User: The target is N-acetylmannosaminyltransferase from Planctomycetota, and the binder is a 74-residue minibinder.

Target sequence: MTDWSRYIELPPPVDVLDMPLAPLDKASLAATAVARAKAGVPTTACYANAHTMNLAWRDDQFRRVLTDSDLLYADGASLVWASRWSRARLPERMTAADYFPLMAAACAEAGVSIFLLGNQPGVVDKAAEVLTRDFPTLRITGKHHGHFDLAQSDRIIEHINSTRPDIVFVGMSSPRQEMWLAEHGHKLTAPVKWCVGALFDYYAGVERRGPVWMCRMGCEWLYRLLMDPVGKWRRYLVGNPVFVFRTLKWAFGRRSVKDGGVGIRTGQMV

Starting design: SKQRIKELLEEAGDLLTQLLKSGGKNDDEYMDQIIDVLTEIEEEVGEEPDLTPEEILKMFFAAFRPFFIALANQ

Here is the predicted structure of the unmutated complex.
């Protein structure tokens, strides 16, 4: 029987581009979600990837939403790569499609119930069917698409709360999902709120994963671009190079601070 | 506009070439200017619904040709 209590406390974050990334692997990430849900510890989890880091660069409000989250996990090879200039490397990329089978299995074992919020009408319904098939003992208390008028948020929250889930998984893409949780998350009675981005697309079969070797080599972005060039090119052809340059600038500044003494540049820190 | 994006890409290529040729001098100032230009490119590309990936790639390679030549001669 798993002792979930030891996963409630998070390890110290790793600074990547001045953002506090959780240095967890997929198994520890899943265990943390379950542990906090069982203990009733309020937890908002967001992810960071090249796209959301670029949004945070340009938008201070969005940046604060990410830094104010209880857990910020690395969604993508780019964050793992950037952590080479941090105090410690992030252990692995934690894309929701990769860790969610572990999460679902852990929730089923622990009796932790979940609600699925987000994506297009019909997509979340199909994702719930697949999850029920693959995890027959998993308690899915409900589902709702994410294409609602934001003025209806209180009605959606009342519905979610009436089903009494322990975790609400939110898959409405960035920045919509994170901003919605920042404004409305305190109204949810579920202790754990968890951003998953495009997870439901993969379970519904709307989006396919790249070959395993491409994922292991950090090239899944190329596969996704090739499968949807009209929808993805701005993110990957413009966004990824911009992220790389911002990372190198940040890393260059950290070498100056490290070489100059106590690990913090005088004049940049108070 | 597409013309503004082309101009910004040309400016980014020029700044990268200057950074490469500077031998480490004023790196922080060049990198700050490049980040400002890249940020403006992000914004302009996001505001151009008719822009295609083929167009942006053509603009990029044309604008960065001098940088690639300078890099190859290092």
């Amino acid at each position: 029987m798993t002792d979930w209590s030891r996963y409630i406390e998070l390890p110290p974050p790793v600074d990547v581009l001045d953002m506090p990334l959780a240095p967890l692997d997929k198994a520890s990430l899943a265990a943390t979600a379950v542990a906090r849900a069982k203990a009733g510890v309020p937890t908002t989890a967001c992810y960071a990837n090249a796209h959301t880091m670029n949004l945070a660069w340009r938008d201070d409000q969005f940046r604060r939403v990410l830094t104010d989250s209880d857990l910020l996990y690395a969604d993508g090879a780019s964050l793992v790569w950037a952590s080479r200039w941090s105090r410690a490397r992030l252990p692995e990329r934690m894309t929701a499609a990769d860790y969610f089978p572990l999460m679902a299995a852990a929730c089923a074992e622990a009796g932790v119930s979940i609600f699925l919020l987000g994506n297009q009408p019909g997509v979340v319904d199909k994702a719930a069917e697949v999850l029920t098939r693959d995890f027959p003992t998993l308690r899915i208390t409900g589902k709702h698409h994410g294409h609602f008028d934001l003025a209806q948020s209180d009605r959606i929250i009342e519905h979610i709360n009436s089903t009494r889930p322990d975790i609400v998984f939110v898959g409405m893409s960035s920045p919509r999902q994170e901003m919605w949780l920042a404004e409305h998350g305190h109204k949810l009675t579920a202790p754990v709120k968890w951003c998953v981005g495009a997870l439901f697309d993969y379970y519904a079969g709307v989006e396919r994963r790249g070959p395993v070797w491409m994922c292991r080599m950090g090239c899944e972005w190329l596969y996704r671009l090739l499968m949807d060039p009209v929808g993805k090119w701005r993110r990957y052809l413009v966004g990824n190079p911009v992220f790389v340059f911002r990372t190198l600038k940040w890393a260059f500044g950290r070498r100056s601070v490290k070489d100059g003494g106590v690990g913090i540049r005088t004049g940049q820190m108070v | 506009s597409k013309q503004r994006i082309k101009e910004l890409l040309e400016e980014a290529g020029d700044l990268l070439t200057q950074l490469l040729k500077s031998g480490g001098k004023n790196d922080d100032e060049y990198m700050d200017q490049i980040i400002d230009v890249l940020t403006e490119i992000e914004e302009e590309v996001g505001e151009e619904p008719d822009l295609t990936p083929e167009e942006i790639l053509k603009m990029f390679f044309a604008a960065f040709r001098p940088f690639f030549i300078a890099l190859a001669n290092q």

How does this design sit on the target?

Advisor: Its second helix lies across a helical patch. Binder M31, I34, I35 and L38, with L16 from helix 1, gather around target F245 and K249, while binder D32, T39 and E42 make polar contacts among target K249, R246 and R58. Farther along, binder V45, the following loop and helix 3 meet target W233, R234, L237 and V238. All structures and binding changes here are computed, not measured.

User: Binder M31, in helix 2, rests against target K249. What happens to binding with M31R?

Advisor: Predicted binding decreases sharply, and no reliable pose emerges. Arginine probably brings an unwelcome positive charge beside target K249. The starting design remains the running best.

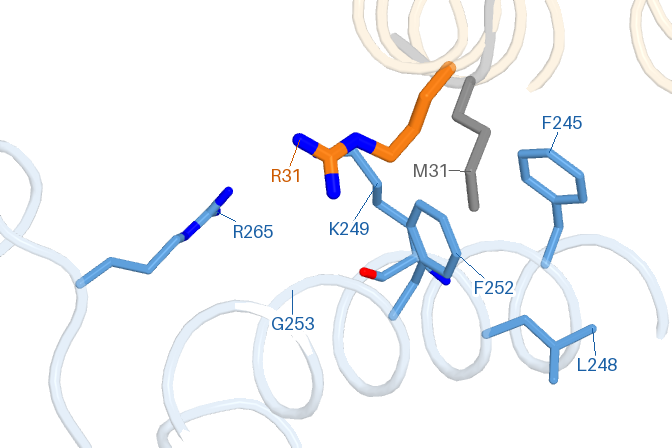
M31R is overlaid on the earlier pose near target F245, K249 and F252, with the old side chain gray, the new one orange and target residues blue. Only one of the repeated predictions is pictured each time, with dashes for its possible hydrogen bonds; a bond that most other predictions lack is treated as absent in the text.

User: In the same helix, binder D28 only grazes target K249. What's the binding outcome of D28Y?

Advisor: A predicted reduction, so D28 stays. The variant's placement is uncertain, but losing a negative charge near target K249, or adding a bulky ring, may be responsible.

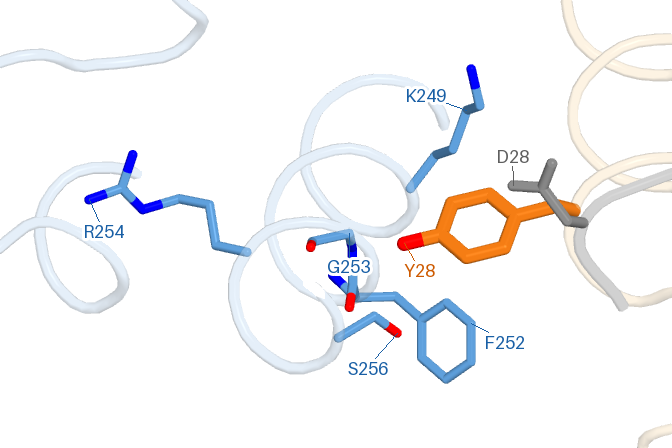
D28Y is shown with target K249, F252 and R254.

User: Binder I35 in helix 2 touches target W57, F245 and K249, and binder P53 in helix 3 touches target W233. Any binding penalty from I35D+P53V?

Advisor: None; the prediction is a bonus, and the pair joins the running best. D35 still lies against target W57 and K249, gives up F245, and gains a hydrogen bond to W57 and salt bridges to R246 and K249. V53 keeps the contact with target W233. An acid between two basic residues is a plausible explanation, though neither mutation is tested alone.

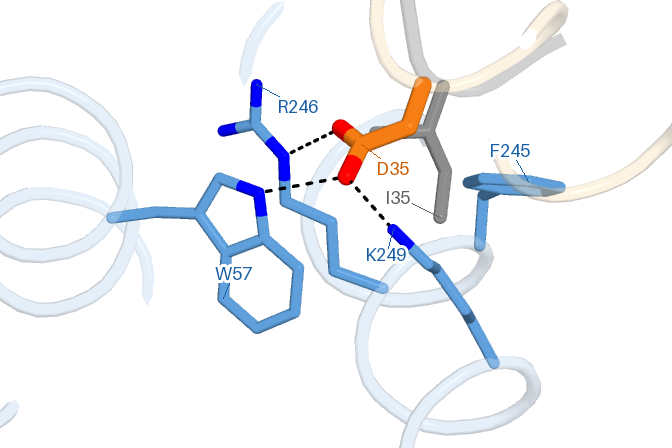
I35D is shown among target W57, F245, R246 and K249.

User: Binder L38, midway along helix 2, now sits against target V242 and F245. What does L38D do to binding?

Advisor: Modelled binding falls steeply, so L38 is kept. There is no dependable pose, but burying a charge against two nonpolar side chains is likely to be costly.

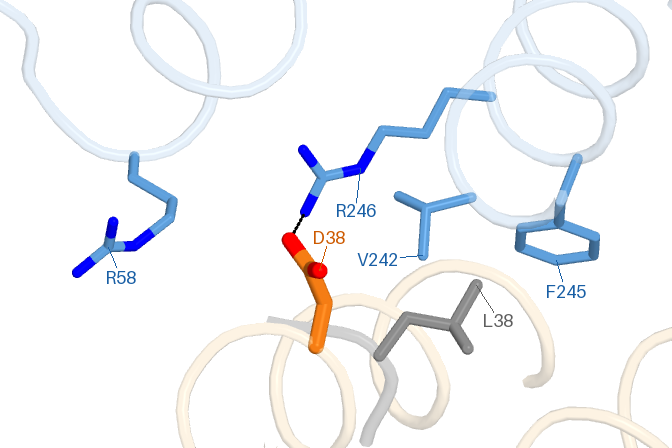
L38D is shown with target R58, V242, F245 and R246.

User: Binder L51, in the loop, leans on target W233 and makes a backbone hydrogen bond to R234. What's the outcome of L51G?

Advisor: A reduction in predicted binding, so L51 stays. G51 has no lasting target contact. Binder V45 picks up target V238, and binder D50 gains a backbone hydrogen bond to target W233 and a salt bridge to R234. These apparently cannot offset losing the leucine, and glycine may also loosen the loop.

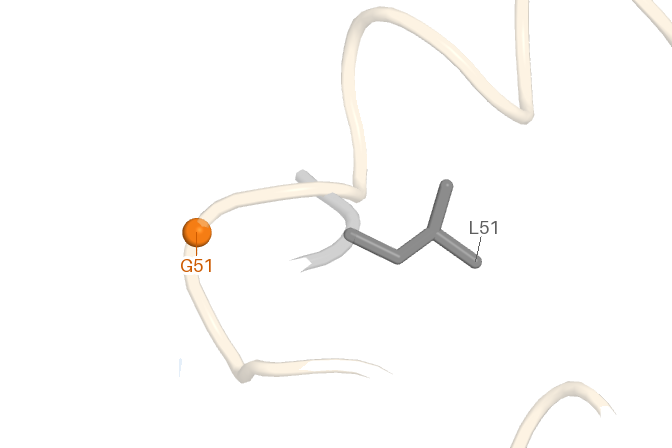
L51G is shown with the old binder overlaid on the new pose and no target residue close enough to draw.

User: Binder D32 in helix 2 forms a salt bridge with target K249. Any penalty from D32K?

Advisor: Yes, a large predicted penalty, and D32 is retained. No convincing pose is found. Reversing the charge presumably turns attraction to that lysine into repulsion.

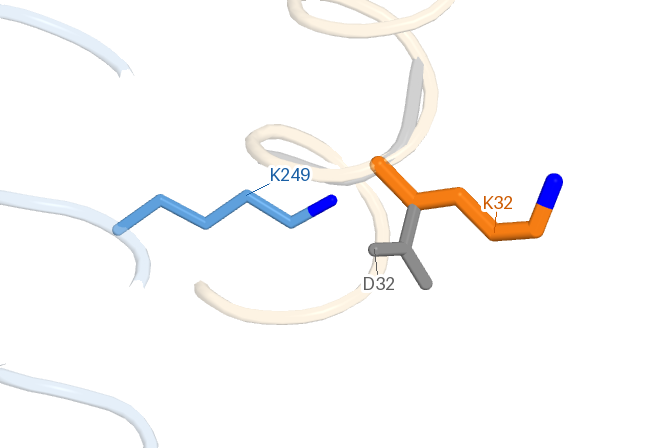
D32K is overlaid on the earlier pose beside target K249.

User: Back at binder L38, against target V242 and F245, what happens with L38M?

Advisor: Binding is predicted to decrease, so leucine stays. The pose is uncertain. Methionine is still nonpolar, which may be why it costs less than aspartate, but its flexible, unbranched chain probably fits less well than leucine.

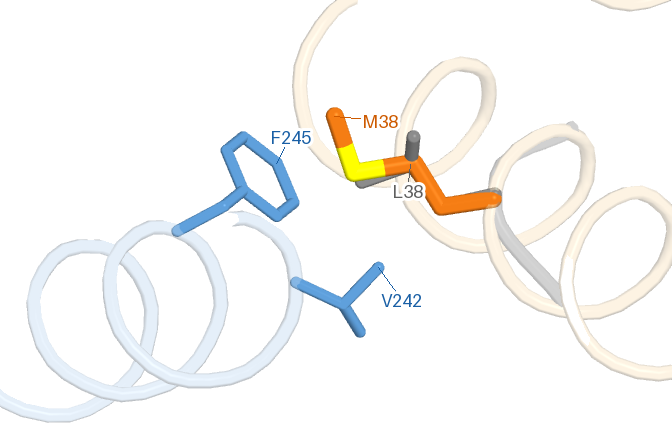
L38M is shown against target V242 and F245.

User: In helix 2, binder M31 now touches target F245 and K249. Binder V45 touches target W233 and R234, with a backbone hydrogen bond to the latter. What's the outcome of M31I+V45H?

Advisor: A large computed reduction, and neither mutation is carried forward. The binder cannot be placed reliably. Branched isoleucine or the larger, more polar histidine could disturb the fit, but this step cannot separate their effects.

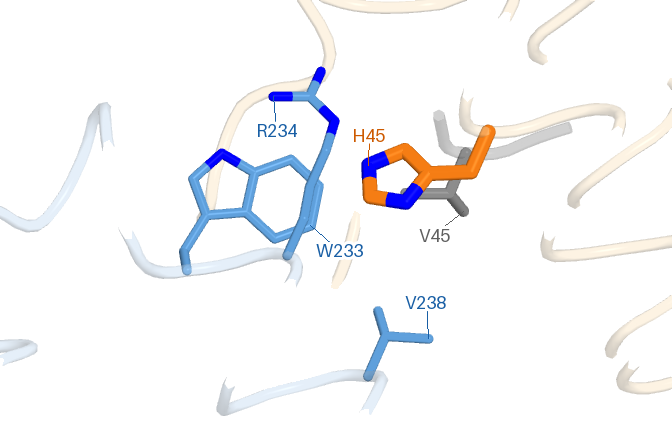
V45H is overlaid on the earlier pose near target W233, R234 and V238.

User: Binder E42 in helix 2 lies against target R58 and V242 and forms salt bridges with R58 and R246. Binder L51 contacts target W233 and R234. Any penalty from E42D+L51R?

Advisor: Yes, a heavy one in the prediction, so the pair is dropped. No trustworthy pose results. Aspartate may be too short to reach both target arginines, and R51 may be repelled by target R234. Either or both could matter.

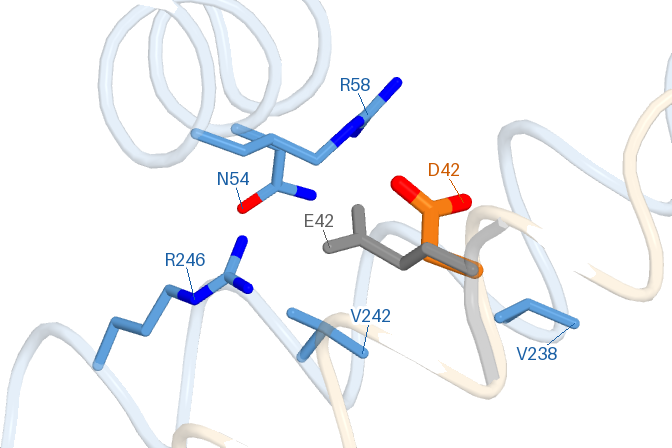
E42D is overlaid on the earlier pose near target R58, V242 and R246.

User: What happens if binder E42, which bridges target R58 and R246, changes alone through E42R?

Advisor: Expected binding drops greatly, and E42 stays. The model settles on no clear pose. A positive side chain between two target arginines would likely replace both salt bridges with repulsion.

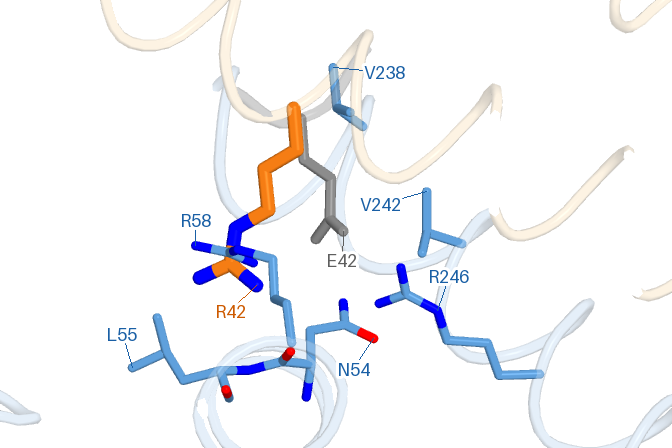
E42R is overlaid on the earlier pose among target N54, R58, V242 and R246.

User: And the outcome of E42Y, replacing that same bridging glutamate?

Advisor: A large predicted reduction, again without a reliable pose, so the running best is unchanged. Tyrosine is neutral, which suggests that avoiding repulsion is not enough. The site probably favors glutamate's negative charge and slim shape.

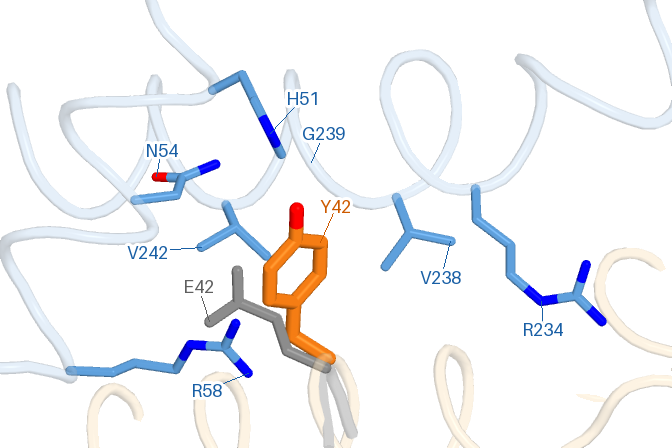
E42Y is shown with target N54, R58, V238 and V242.

User: Binder V45 sits against target W233 and R234. Any penalty from V45W?

Advisor: Yes, a severe computed penalty, and valine is kept. The pose is unresolved. Tryptophan is hydrophobic too, but it may be too large for this spot, disrupting the backbone hydrogen bond to target R234.

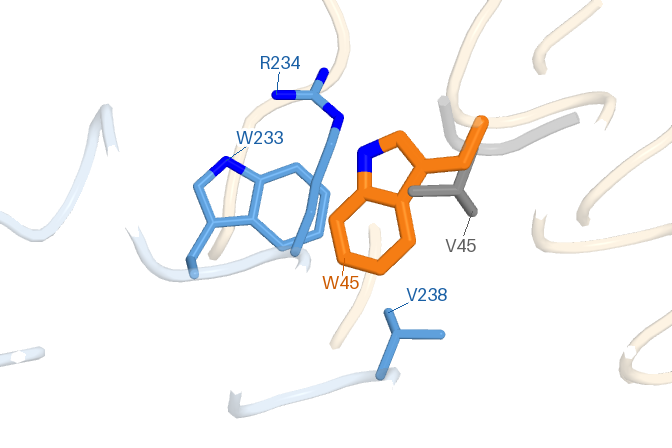
V45W is overlaid on the earlier pose beside target W233, R234 and V238.

User: Binder E48, in the loop, makes a backbone hydrogen bond to target R234. What happens with E48W?

Advisor: Predicted binding stays about level, and the running best keeps E48. W48 makes the same bond. Because that contact uses the backbone, the side chain probably matters little.

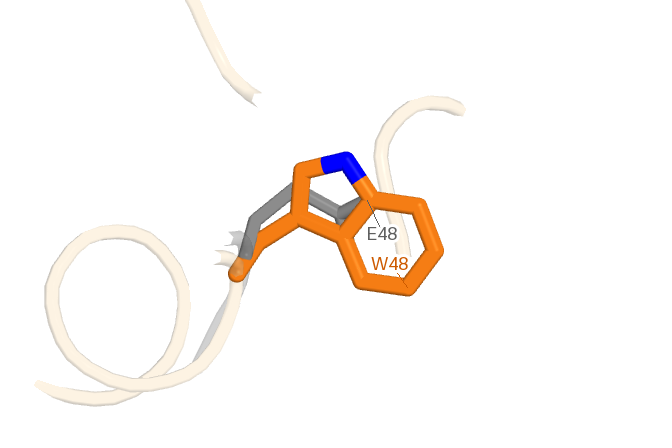
E48W is shown with no target residue near enough to draw.

User: Binder D27, early in helix 2, has no consistent contact with the target. What's the outcome of D27A?

Advisor: A large predicted improvement, so D27A joins I35D+P53V in the running best. A27 has no stable target contact at this step either, but binder M31 gains one with target F252. Alanine may steady the helix or remove a charge near that ring, though the contacts alone do not explain so large a gain.

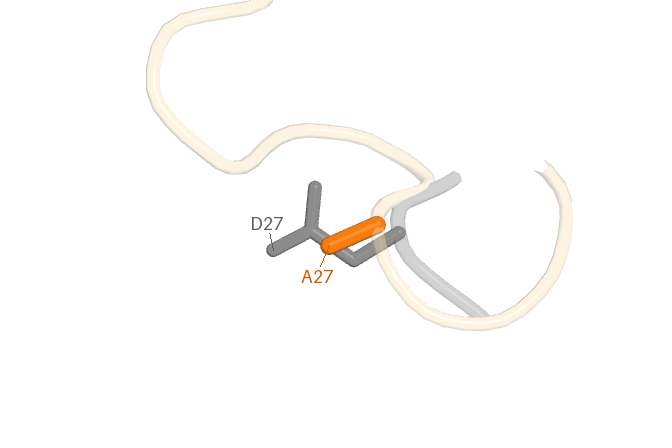
D27A is shown with no target residue within drawing range.

User: Binder V45 still meets target W233 and R234. Any penalty from V45E?

Advisor: Yes, the predicted penalty is large, and V45 stays. Glutamate could in principle pair with target R234, yet no credible pose appears. Together with the tryptophan and histidine variants, this suggests a need for a compact nonpolar residue, although histidine comes with a second mutation.

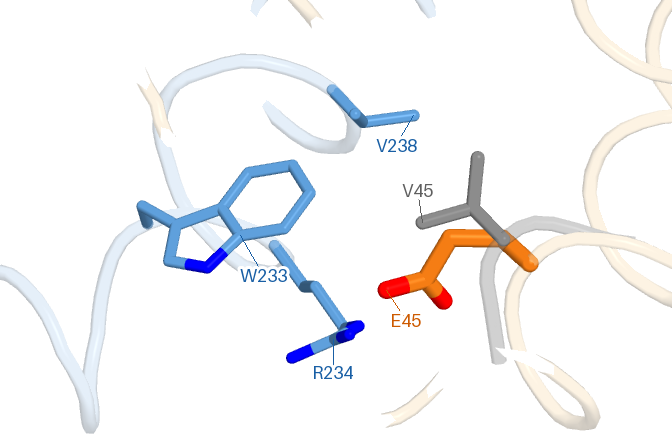
V45E is overlaid on the earlier pose near target W233, R234 and V238.

User: Binder I56 in helix 3 touches target W233. What happens to binding with I56W?

Advisor: Modelled binding increases, and I56W enters the running best. W56 keeps target W233, reaches V238 and hydrogen-bonds to the backbone of L237, while binder V45 loses its contact with target W233. There seems to be room here for tryptophan, which offers both a broad nonpolar face and a ring NH to donate a hydrogen bond.

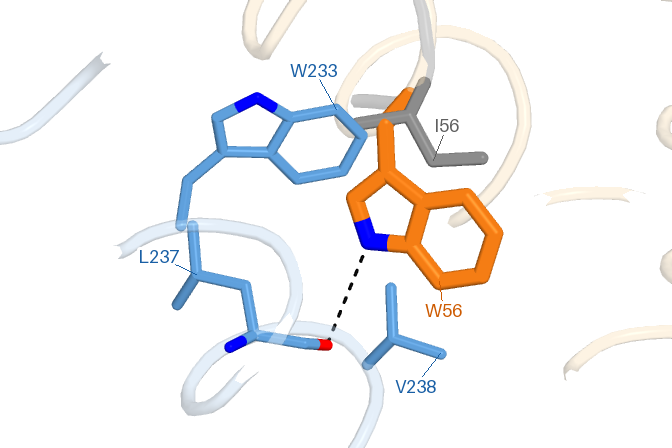
I56W is shown with target W233, L237 and V238.

User: Binder E48 still holds target R234 through a backbone hydrogen bond. What's the outcome of E48D?

Advisor: No meaningful shift is predicted, so E48 remains. D48 preserves the bond, as tryptophan does, which again suggests that the backbone does the work.

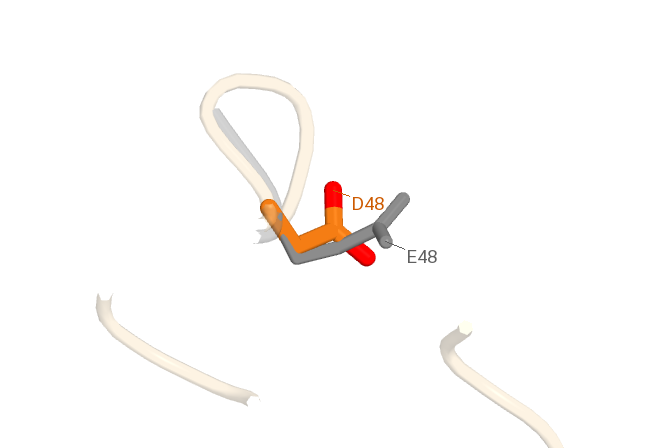
E48D is shown without target residues, as none is close enough.

User: Which design comes out best overall?

Advisor: The one carrying D27A+I35D+P53V+I56W, with far better predicted binding than the start. Its interface is modelled with confidence, and in it binder A27 also rests against target F252.

Its sequence is: SKQRIKELLEEAGDLLTQLLKSGGKNADEYMDQIDDVLTEIEEEVGEEPDLTVEEWLKMFFAAFRPFFIALANQ

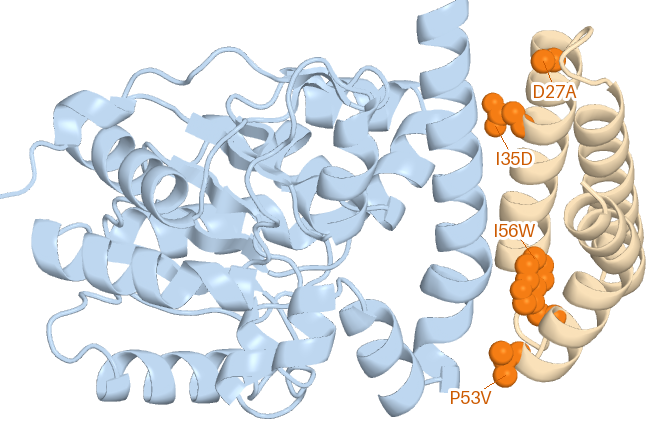
The whole final complex is shown with the target pale blue, the binder pale orange and the side chains from D27A+I35D+P53V+I56W as orange spheres.

User: So what does this target want from a binder?

Advisor: The predictions favor a helix that presents acids to the target's basic residues: binder D32 to target K249, D35 to R246 and K249, and E42 to R58 and R246. Alongside them, they favor nonpolar side chains, with binder A27, M31, I34 and L38 covering target F252, F245 and V242. Leucine does better than methionine at binder position 38.

Around target W233 and R234, the favored arrangement is a compact valine at binder position 45, leucine at 51 and a large tryptophan at 56. Binder position 48 contributes through its backbone and tolerates very different side chains.

The predictions argue against positive charges at binder positions 31, 32 and 42, acids at the nonpolar positions 38 and 45, bulky rings at 28, 42 and 45, and removing the side chain at 51.